# Designing a nanobody against a PsbP C-terminal domain-containing protein

A phenylalanine on one of the target's helices marks this site, with a lysine beside it and a sheet of strands nearby. The target is a PsbP C-terminal domain-containing protein from unclassified Acidobacteriota, possibly just one domain of it, and the binder is a 114-residue nanobody. Nothing here is measured: all structures and effects on binding are computed predictions.

Target sequence: MRRPVALAVVLLTLAVSASAKEYQSSFGFTVDIPDNWLALTKLAIEENPALAGAPGANVGTLDPKVLQDLKAKVENGDFEMFFDRATSDAAFADNINVRVGQGKIPGTPDETKAKCTAYAQALAKFAKRTLAVAPCETRTVGALPMFYVEYEGFVAGTVTMQYQVARPDGKLIFLTATCKRASLDKFRPDFEAIVKSIRFS

Starting binder: QVQLVESGGGLVQVGGSLRLSCVVSGSDFDLFFIGWYRQAPGKRREMVADIINGGYTKYAGSVKGRFTISRDNAKKTSYLQMNNVKPEDTGVYYCRLVEGRDYWGQGTQVTVSS

Predicted structure:
């Protein structure tokens, strides 16, 4: 019993993809989001204003002040957020945020190394301490090249996982997931499936 | 030649609102880390709000719950929404970009009057 691979594969396939819905992002991509996740996007708020005012119940156990701050960020139109309702709690809302940015996906190993070094330096300046940053690499997800970086979360006991993918117009989409480390075994497969579902048509 | 240009400063009444903007030009890199700092008369420049390209934010304790940092990447612009302003929010507000080195704007004056 060196690898409970069959058990891990069964848990991954049964837990992650029971049901999902297609979401069309205002940032020019389409993605599949599991039904038990909550989308907090500008479009979702415009279609159902109660999402913007509903404390706790719509996002599990989120602090209403945290939800109000997130709502303000979303209403400015600068990013979209998705919450895993099953793993979020009052201490931390396990989430993915989506932003559009500038930059390029590295095309060579040297470019990847340079980007990873710059990332680690910027993260250290922001956190005012060195953070563990690994993996940091360029991946292929489906047919799409993506930059991936994983680092110690800024909230104690959390992990951050970021994918960057090029839009057809050359801008980057940043999908940044942060979850409690205790959630990671459930959250990571969901996040990877969401990223793999990205479409630009 | 990275340039940062702040705007939106001015006079605002206690309890009022103001939105500052910082337009970034000349950068081919991601906006790794962008922030707002302020300097009150006779005081050192202090952090107000920071945002990293993954969306995580930090706020000075004195502005948390009242100020919101955001960005519009299509316009290469960061915003500082200042709500429920207080007299102690008076000062020159500077935009900071960290991208290999630090870049600073020239600042915009905010004056809170009663």
């Amino acid at each position: 019993m060196r690898r409970p691979v069959a058990l891990a594969v069964v848990l991954l396939t049964l837990a992650v993809s029971a049901s999902a819905k297609e979401y069309q992002s205002s940032f020019g991509f389409t993605v599949d989001i599991p039904d038990n996740w909550l989308a907090l996007t500008k479009l979702a708020i415009e279609e159902n204003p109660a999402l913007a005012g509903a404390p706790g119940a719509n996002v599990g156990t989120l602090d209403p002040k945290v939800l109000q701050d997130l709502k303000a960020k979303v209403e400015n139109g600068d990013f979209e957020m998705f919450f895993d309702r099953a793993t979020s709690d009052a201490a931390f809302a396990d989430n993915i945020n989506v932003r559009v940015g500038q930059g390029k996906i590295p095309g060579t190993p040297d470019e990847t190394k340079a980007k990873c070094t710059a990332y680690a330096q910027a993260l250290a300046k922001f956190a005012k301490r060195t953070l563990a940053v690994a993996p940091c690499e360029t991946r292929t997800v489906g047919a799409l090249p993506m930059f991936y970086v994983e680092y110690e979360g800024f909230v104690a006991g959390t992990v951050t996982m970021q994918y960057q993918v090029a839009r057809p117009d050359g801008k980057l989409i940043f999908l940044t997931a942060t979850c409690k480390r205790a959630s990671l075994d459930k959250f990571r497969p969901d996040f990877e499936a969401i990223v793999k579902s990205i479409r630009f048509s | 030649q990275v340039q940062l240009v702040e705007s939106g400063g001015g006079l605002v009444q206690v309890g009022g609102s103001l939105r500052l903007s910082c337009v970034v030009s000349g950068s081919d890199f991601d906006l790794f880390f962008i922030g707002w700092y302020r300097q009150a008369p006779g005081k050192r420049r202090e952090m107000v709000a920071d945002i990293i390209n993954g969306g995580y934010t930090k706020y000075a304790g004195s502005v948390k719950g009242r100020f919101t940092i955001s960005r519009d990447n299509a316009k290469k612009t960061s915003y500082l929404q200042m709500n429920n302003v207080k007299p102690e929010d008076t000062g020159v507000y500077y935009c900071r970009l960290v991208e290999g080195r630090d870049y600073w704007g020239q600042g915009t004056q905010v004056t809170v009057s009663s």

Residues are numbered sequentially along each chain, not by an antibody scheme. Every mutation is in the binder, and each mutant is made from and compared with the baseline, the best design so far.

## T57→K

Problem: T57, in CDR2, only grazes target K73. Would you keep the T57→K mutant or drop it?

Solution: Either way; predicted binding hardly shifts, and the baseline stays. The lysine sits near the like charge of target K73. Binder D28 gains contact with target G103, while binder N73 and K76 lose packing. This peripheral position probably lets a flexible side chain escape serious repulsion.

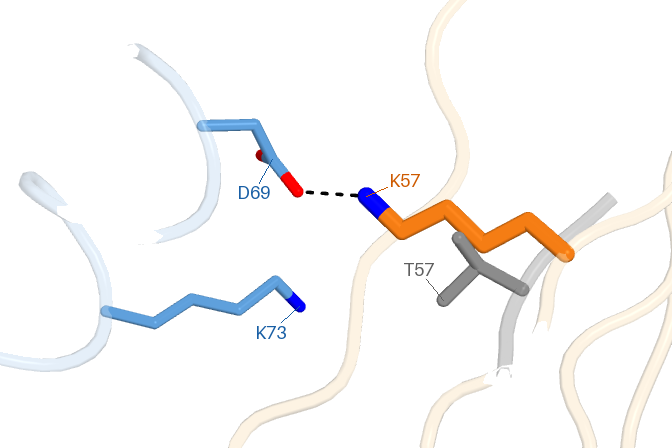
T57→K near target D69 and K73, with the old side chain gray, the new one orange and target residues blue. Only one of the repeated predictions is pictured each time, with dashes for its possible hydrogen bonds; some don't hold up in repeat predictions, and the text doesn't count them.

## F33→M

Problem: F33, in CDR1, rests against target K125 and F126. After F33→M, how well does this binder bind?

Solution: Probably far less well than before, so F33 stays. The model finds no reliable placement for the mutant, leaving no contacts to interpret. Methionine is hydrophobic, but may be too flexible to hold this part of the helix.

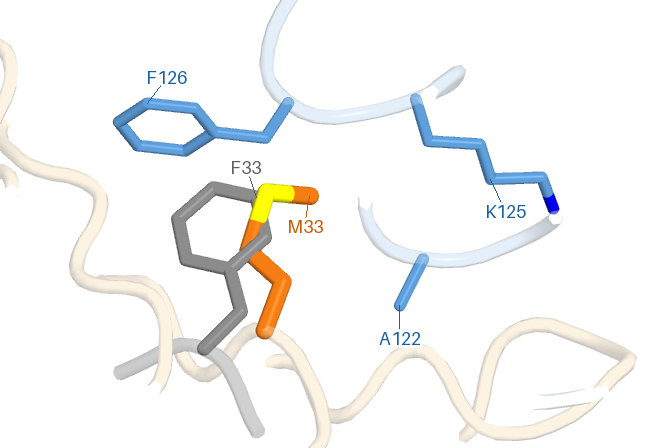
F33→M with target A122, K125 and F126.

## F33→I

Problem: The same ring lies against target K125 and F126. Explain what F33→I does to binding.

Solution: It severely impairs predicted binding and is discarded. Again, no trustworthy complex emerges. Isoleucine branches right next to the backbone, which may put its bulk in the wrong place. Hydrophobicity alone does not appear to be enough.

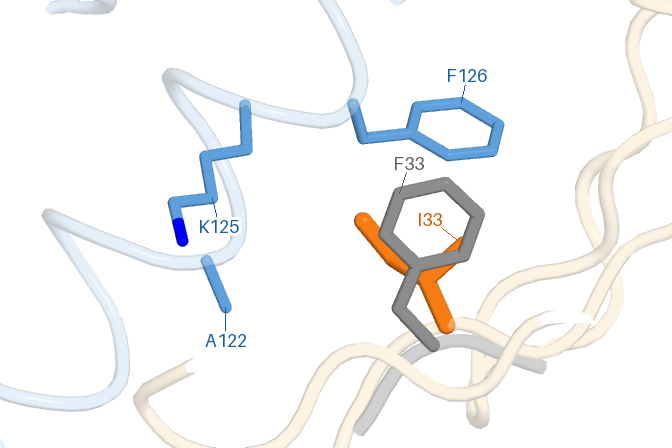
F33→I with target A122, K125 and F126.

## N53→M

Problem: N53, in CDR2, hydrogen-bonds to target Y119. Assess whether N53→M damages binding to the target.

Solution: It does; predicted binding suffers badly, and N53 stays. The binder's position becomes uncertain. Methionine cannot reproduce the amide's hydrogen bonding, so it may leave polar target groups covered but without a partner.

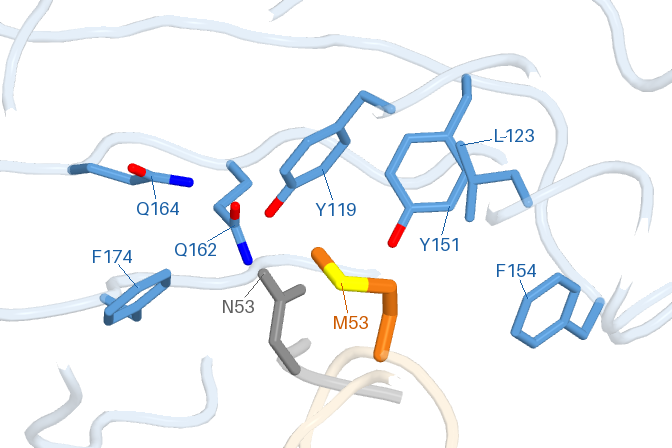
N53→M among target residues including Y119, Q162 and F174.

## D102→L

Problem: D102, in CDR3, forms a salt bridge with target K125. Would you keep the D102→L mutant or drop it?

Solution: Drop it; predicted binding falls sharply, and the model cannot place the binder with confidence. Leucine has no charge to offer the lysine, so losing the salt bridge is the likeliest cause.

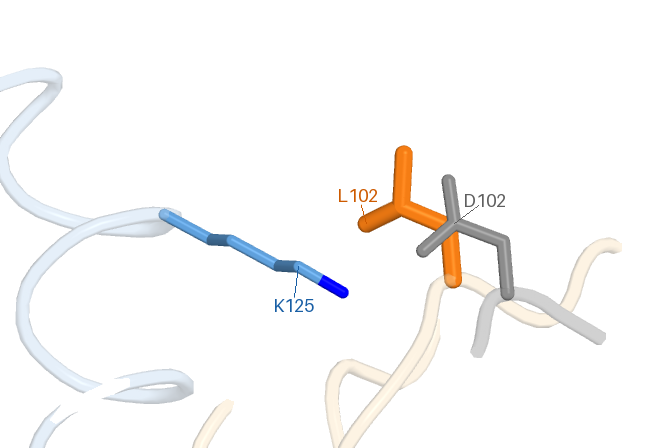
D102→L beside target K125.

## N53→P

Problem: Binder N53 still has its hydrogen bond to target Y119. After N53→P, how well does this binder bind?

Solution: Probably much less well, and the baseline stands. No dependable binding arrangement appears. Proline may distort the loop, but like methionine it also lacks the amide, which suggests a shared explanation.

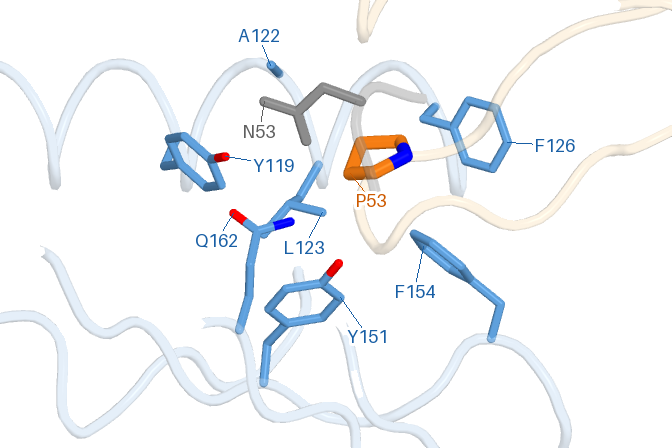
N53→P laid onto the baseline's pose, with target residues including Y119, F126 and Q162.

## G54→Y

Problem: G54, in CDR2, makes a backbone hydrogen bond to target N97. Explain what G54→Y does to binding.

Solution: It enhances predicted binding, and this mutant becomes the baseline. Tyrosine preserves the backbone bond and adds packing against target F154 and T176. It seems to fill space that glycine leaves empty, where a ring with a polar tip suits the mixed aromatic and polar surroundings.

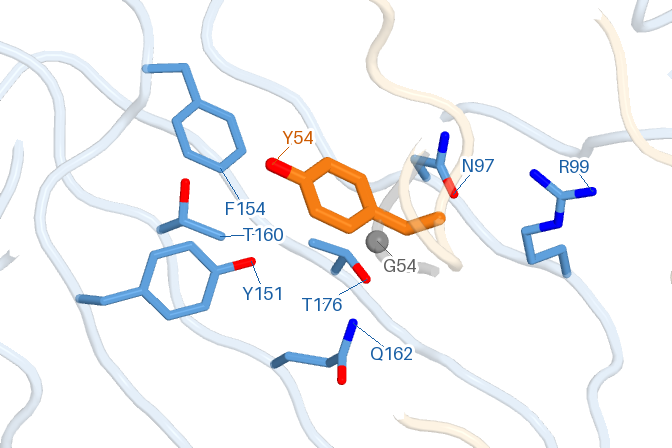
G54→Y with target residues including N97, F154 and T176.

## Y54→D

Problem: Y54 bonds to target N97 through its backbone and touches target F154 and T176. Assess whether Y54→D damages binding.

Solution: It does; predicted binding suffers, so Y54 stays. Aspartate keeps the backbone bond and the T176 contact and adds a hydrogen bond to target Y151, but no longer reaches F154. The new bond probably cannot repay the lost ring packing and the cost of partly burying a charge.

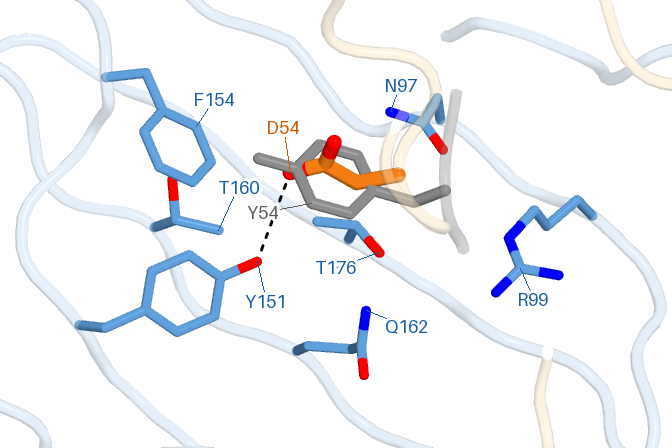
Y54→D with target residues including N97, Y151, F154 and T176.

## Y54→F

Problem: Y54 has the same contacts with target N97, F154 and T176. Would you keep the Y54→F mutant, which removes the hydroxyl, or drop it?

Solution: Drop it; the predicted loss is large. The ring still meets F154 and T176, but the backbone bond to N97 disappears. The hydroxyl may help seat the residue, although it makes no identified hydrogen bond in the baseline. The contacts do not fully explain so steep a fall.

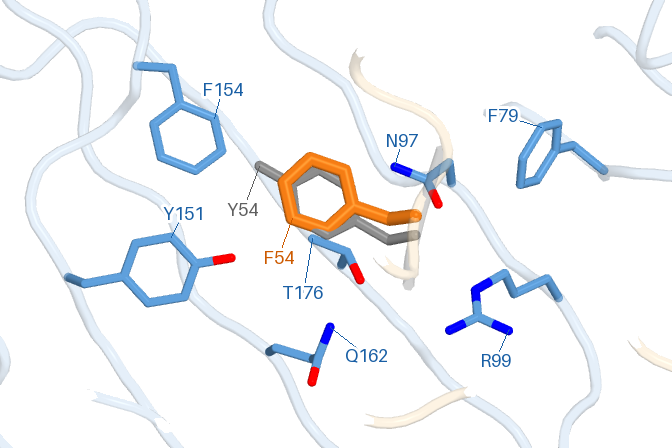
Y54→F with target residues including N97, F154 and T176.

## F33→Y

Problem: In the current baseline, F33 touches target A122, K125 and F126. After F33→Y, how well does this binder bind?

Solution: Probably about as well as before, and F33 stays. Tyrosine touches the same residues, while binder D30 loses contact with target F174. The ring seems to sit much as before, with a hydroxyl that is tolerated but adds little.

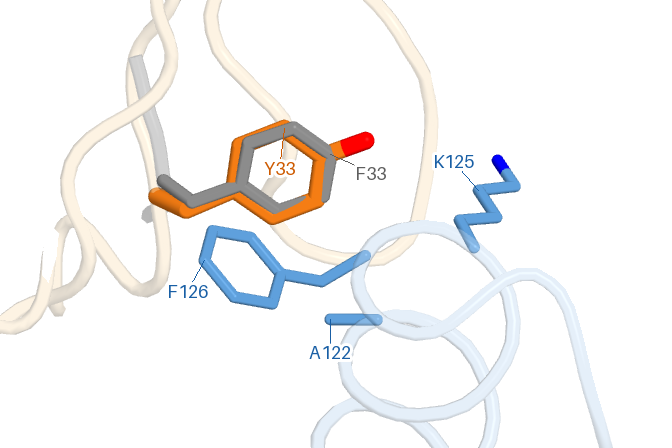
F33→Y with target A122, K125 and F126.

## F33→L

Problem: F33 still lies against target A122, K125 and F126. Explain what F33→L does to binding.

Solution: It enhances predicted binding, and L33 joins Y54 in the baseline. Leucine touches A122 and F126 but not K125. Binder D28 gains a salt bridge with target K104 and binder D30 a hydrogen bond to target Y119, while binder N73 loses its bond to target V100.

Like the aromatic residues, and unlike methionine or isoleucine, leucine branches at its gamma carbon. That shape may suit the helix, with the smaller size letting CDR1 settle more favorably.

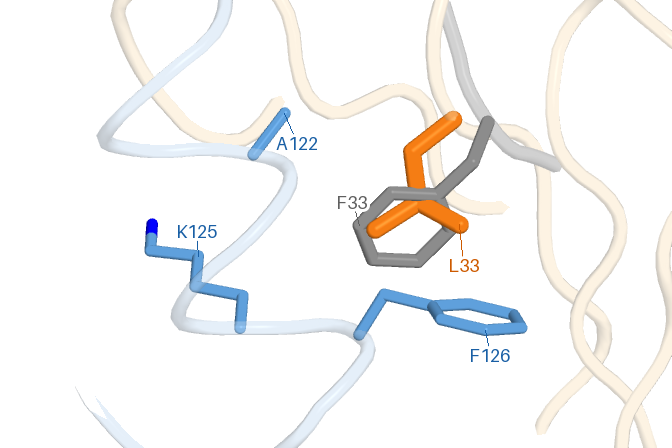
F33→L with target A122, K125 and F126.

## Y56→H

Problem: Y56, in CDR2, sits against target F126 and F154. Assess whether Y56→H damages binding.

Solution: It does; predicted binding suffers greatly, so Y56 stays. Histidine touches both phenylalanines, but the D28 salt bridge to target K104 and the D30 bond to target Y119 vanish. New contacts, including a bond from binder Y54 to target Y151, do not compensate. A smaller, more polar ring is probably a poor partner for this hydrophobic patch.

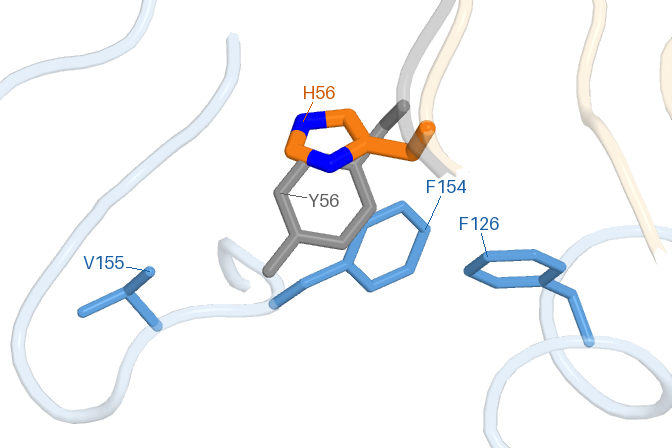
Y56→H with target F126, F154 and V155.

## Y54→I

Problem: Y54 now touches target T160 and T176, and its backbone bonds to target N97. Would you keep the Y54→I mutant or drop it?

Solution: Drop it; predicted binding weakens. Isoleucine retains only the T176 contact. Binder N53 gains a backbone bond to target R99 but loses its bond to target Q162, and binder D30 loses its bond to target Q164. Of the residues tried here, only tyrosine combines ring packing with the N97 bond, which may explain its advantage.

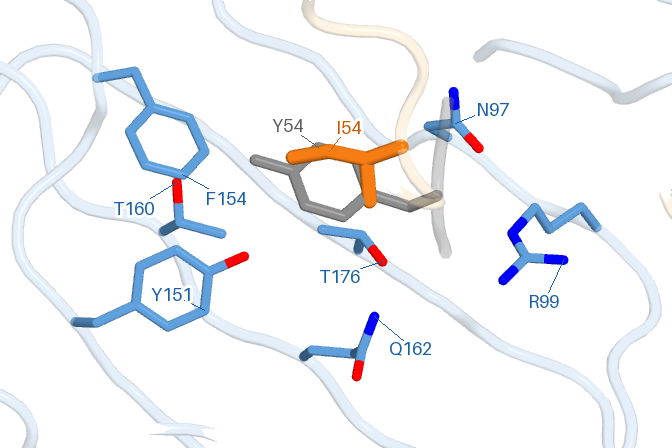
Y54→I with target residues including N97, T160 and T176.

## F29→V

Problem: F29, in CDR1, only brushes target Q102 and G103. After F29→V, how well does this binder bind?

Solution: Probably better than before, and V29 enters the baseline. Valine is just as marginal a contact, but binder D30 and F32 now reach target K115, and F32 also meets target A118. The D28 salt bridge and the D30 contacts with target Y119 are lost. The benefit is likely indirect, with a smaller side chain letting the loop shift along the helix.

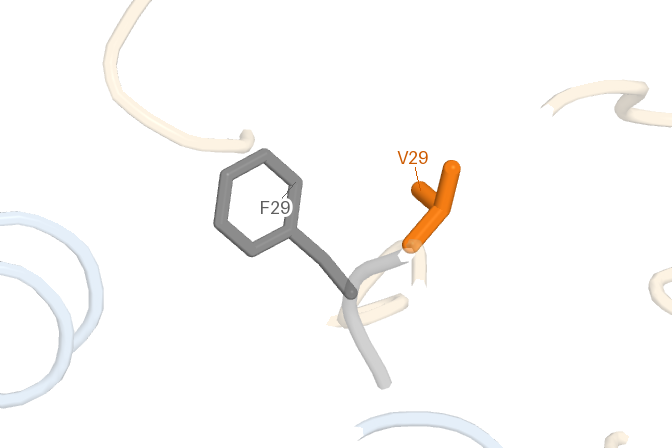
F29→V, with no target residue close enough to be drawn.

## F32→Y

Problem: F32, in CDR1, nestles against target K115, A118, Y119 and A122. Explain what F32→Y does to binding.

Solution: It strongly impairs predicted binding, and F32 stays. Tyrosine keeps Y119 and A122 but trades K115 and A118 for target F174. Binder N53 and R71 lose hydrogen bonds to target Q162 and R99, although binder Y54 and K58 gain others. The hydroxyl may not fit this snug surface, displacing the ring and its neighbors.

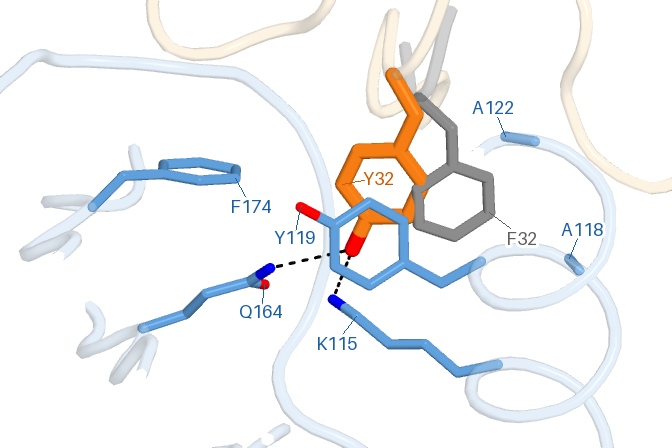
F32→Y with target residues including K115, A118, Y119, A122 and F174.

## What this target wants from a binder

The best design carries G54→Y, F33→L and F29→V. It is predicted to bind far better than the starting binder, with a confidently modelled interface.

Final binder: QVQLVESGGGLVQVGGSLRLSCVVSGSDVDLFLIGWYRQAPGKRREMVADIINYGYTKYAGSVKGRFTISRDNAKKTSYLQMNNVKPEDTGVYYCRLVEGRDYWGQGTQVTVSS

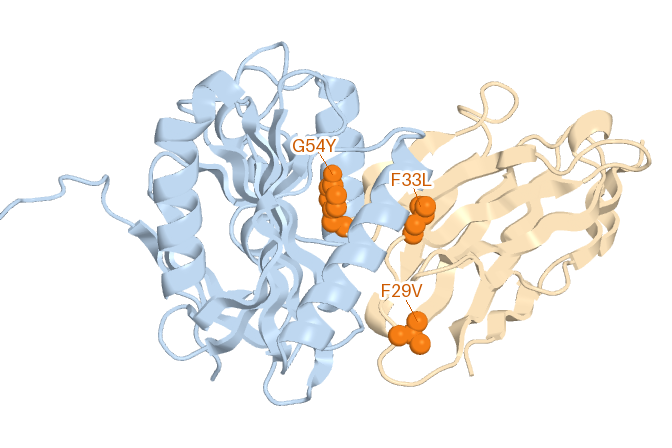
The final complex, with the target pale blue, the binder pale orange and the side chains that differ from the start as orange spheres.

The predictions favor closely fitted hydrophobic side chains along the target's helix: phenylalanine at binder position 32, leucine at 33 and tyrosine at 56, the last two meeting target F126. An aromatic ring also serves at 33. At 54 they favor tyrosine, which packs against target F154, T160 and T176 while its backbone bonds to N97. At 29, valine is preferred to phenylalanine.

They also favor retaining polar partners: binder N53 for target Y119 and Q162, and binder D102 for target K125. The modelled complex adds a salt bridge from binder D30 to target K115 and framework hydrogen bonds to the target's R99–Q102 stretch, though no mutant tests these directly.

The predictions argue against tyrosine at 32, methionine or isoleucine at 33, histidine at 56, and aspartate, phenylalanine or isoleucine at 54, as well as against nonpolar replacements for N53 and D102. Even a chemically conservative mutation can carry a large predicted cost at this site.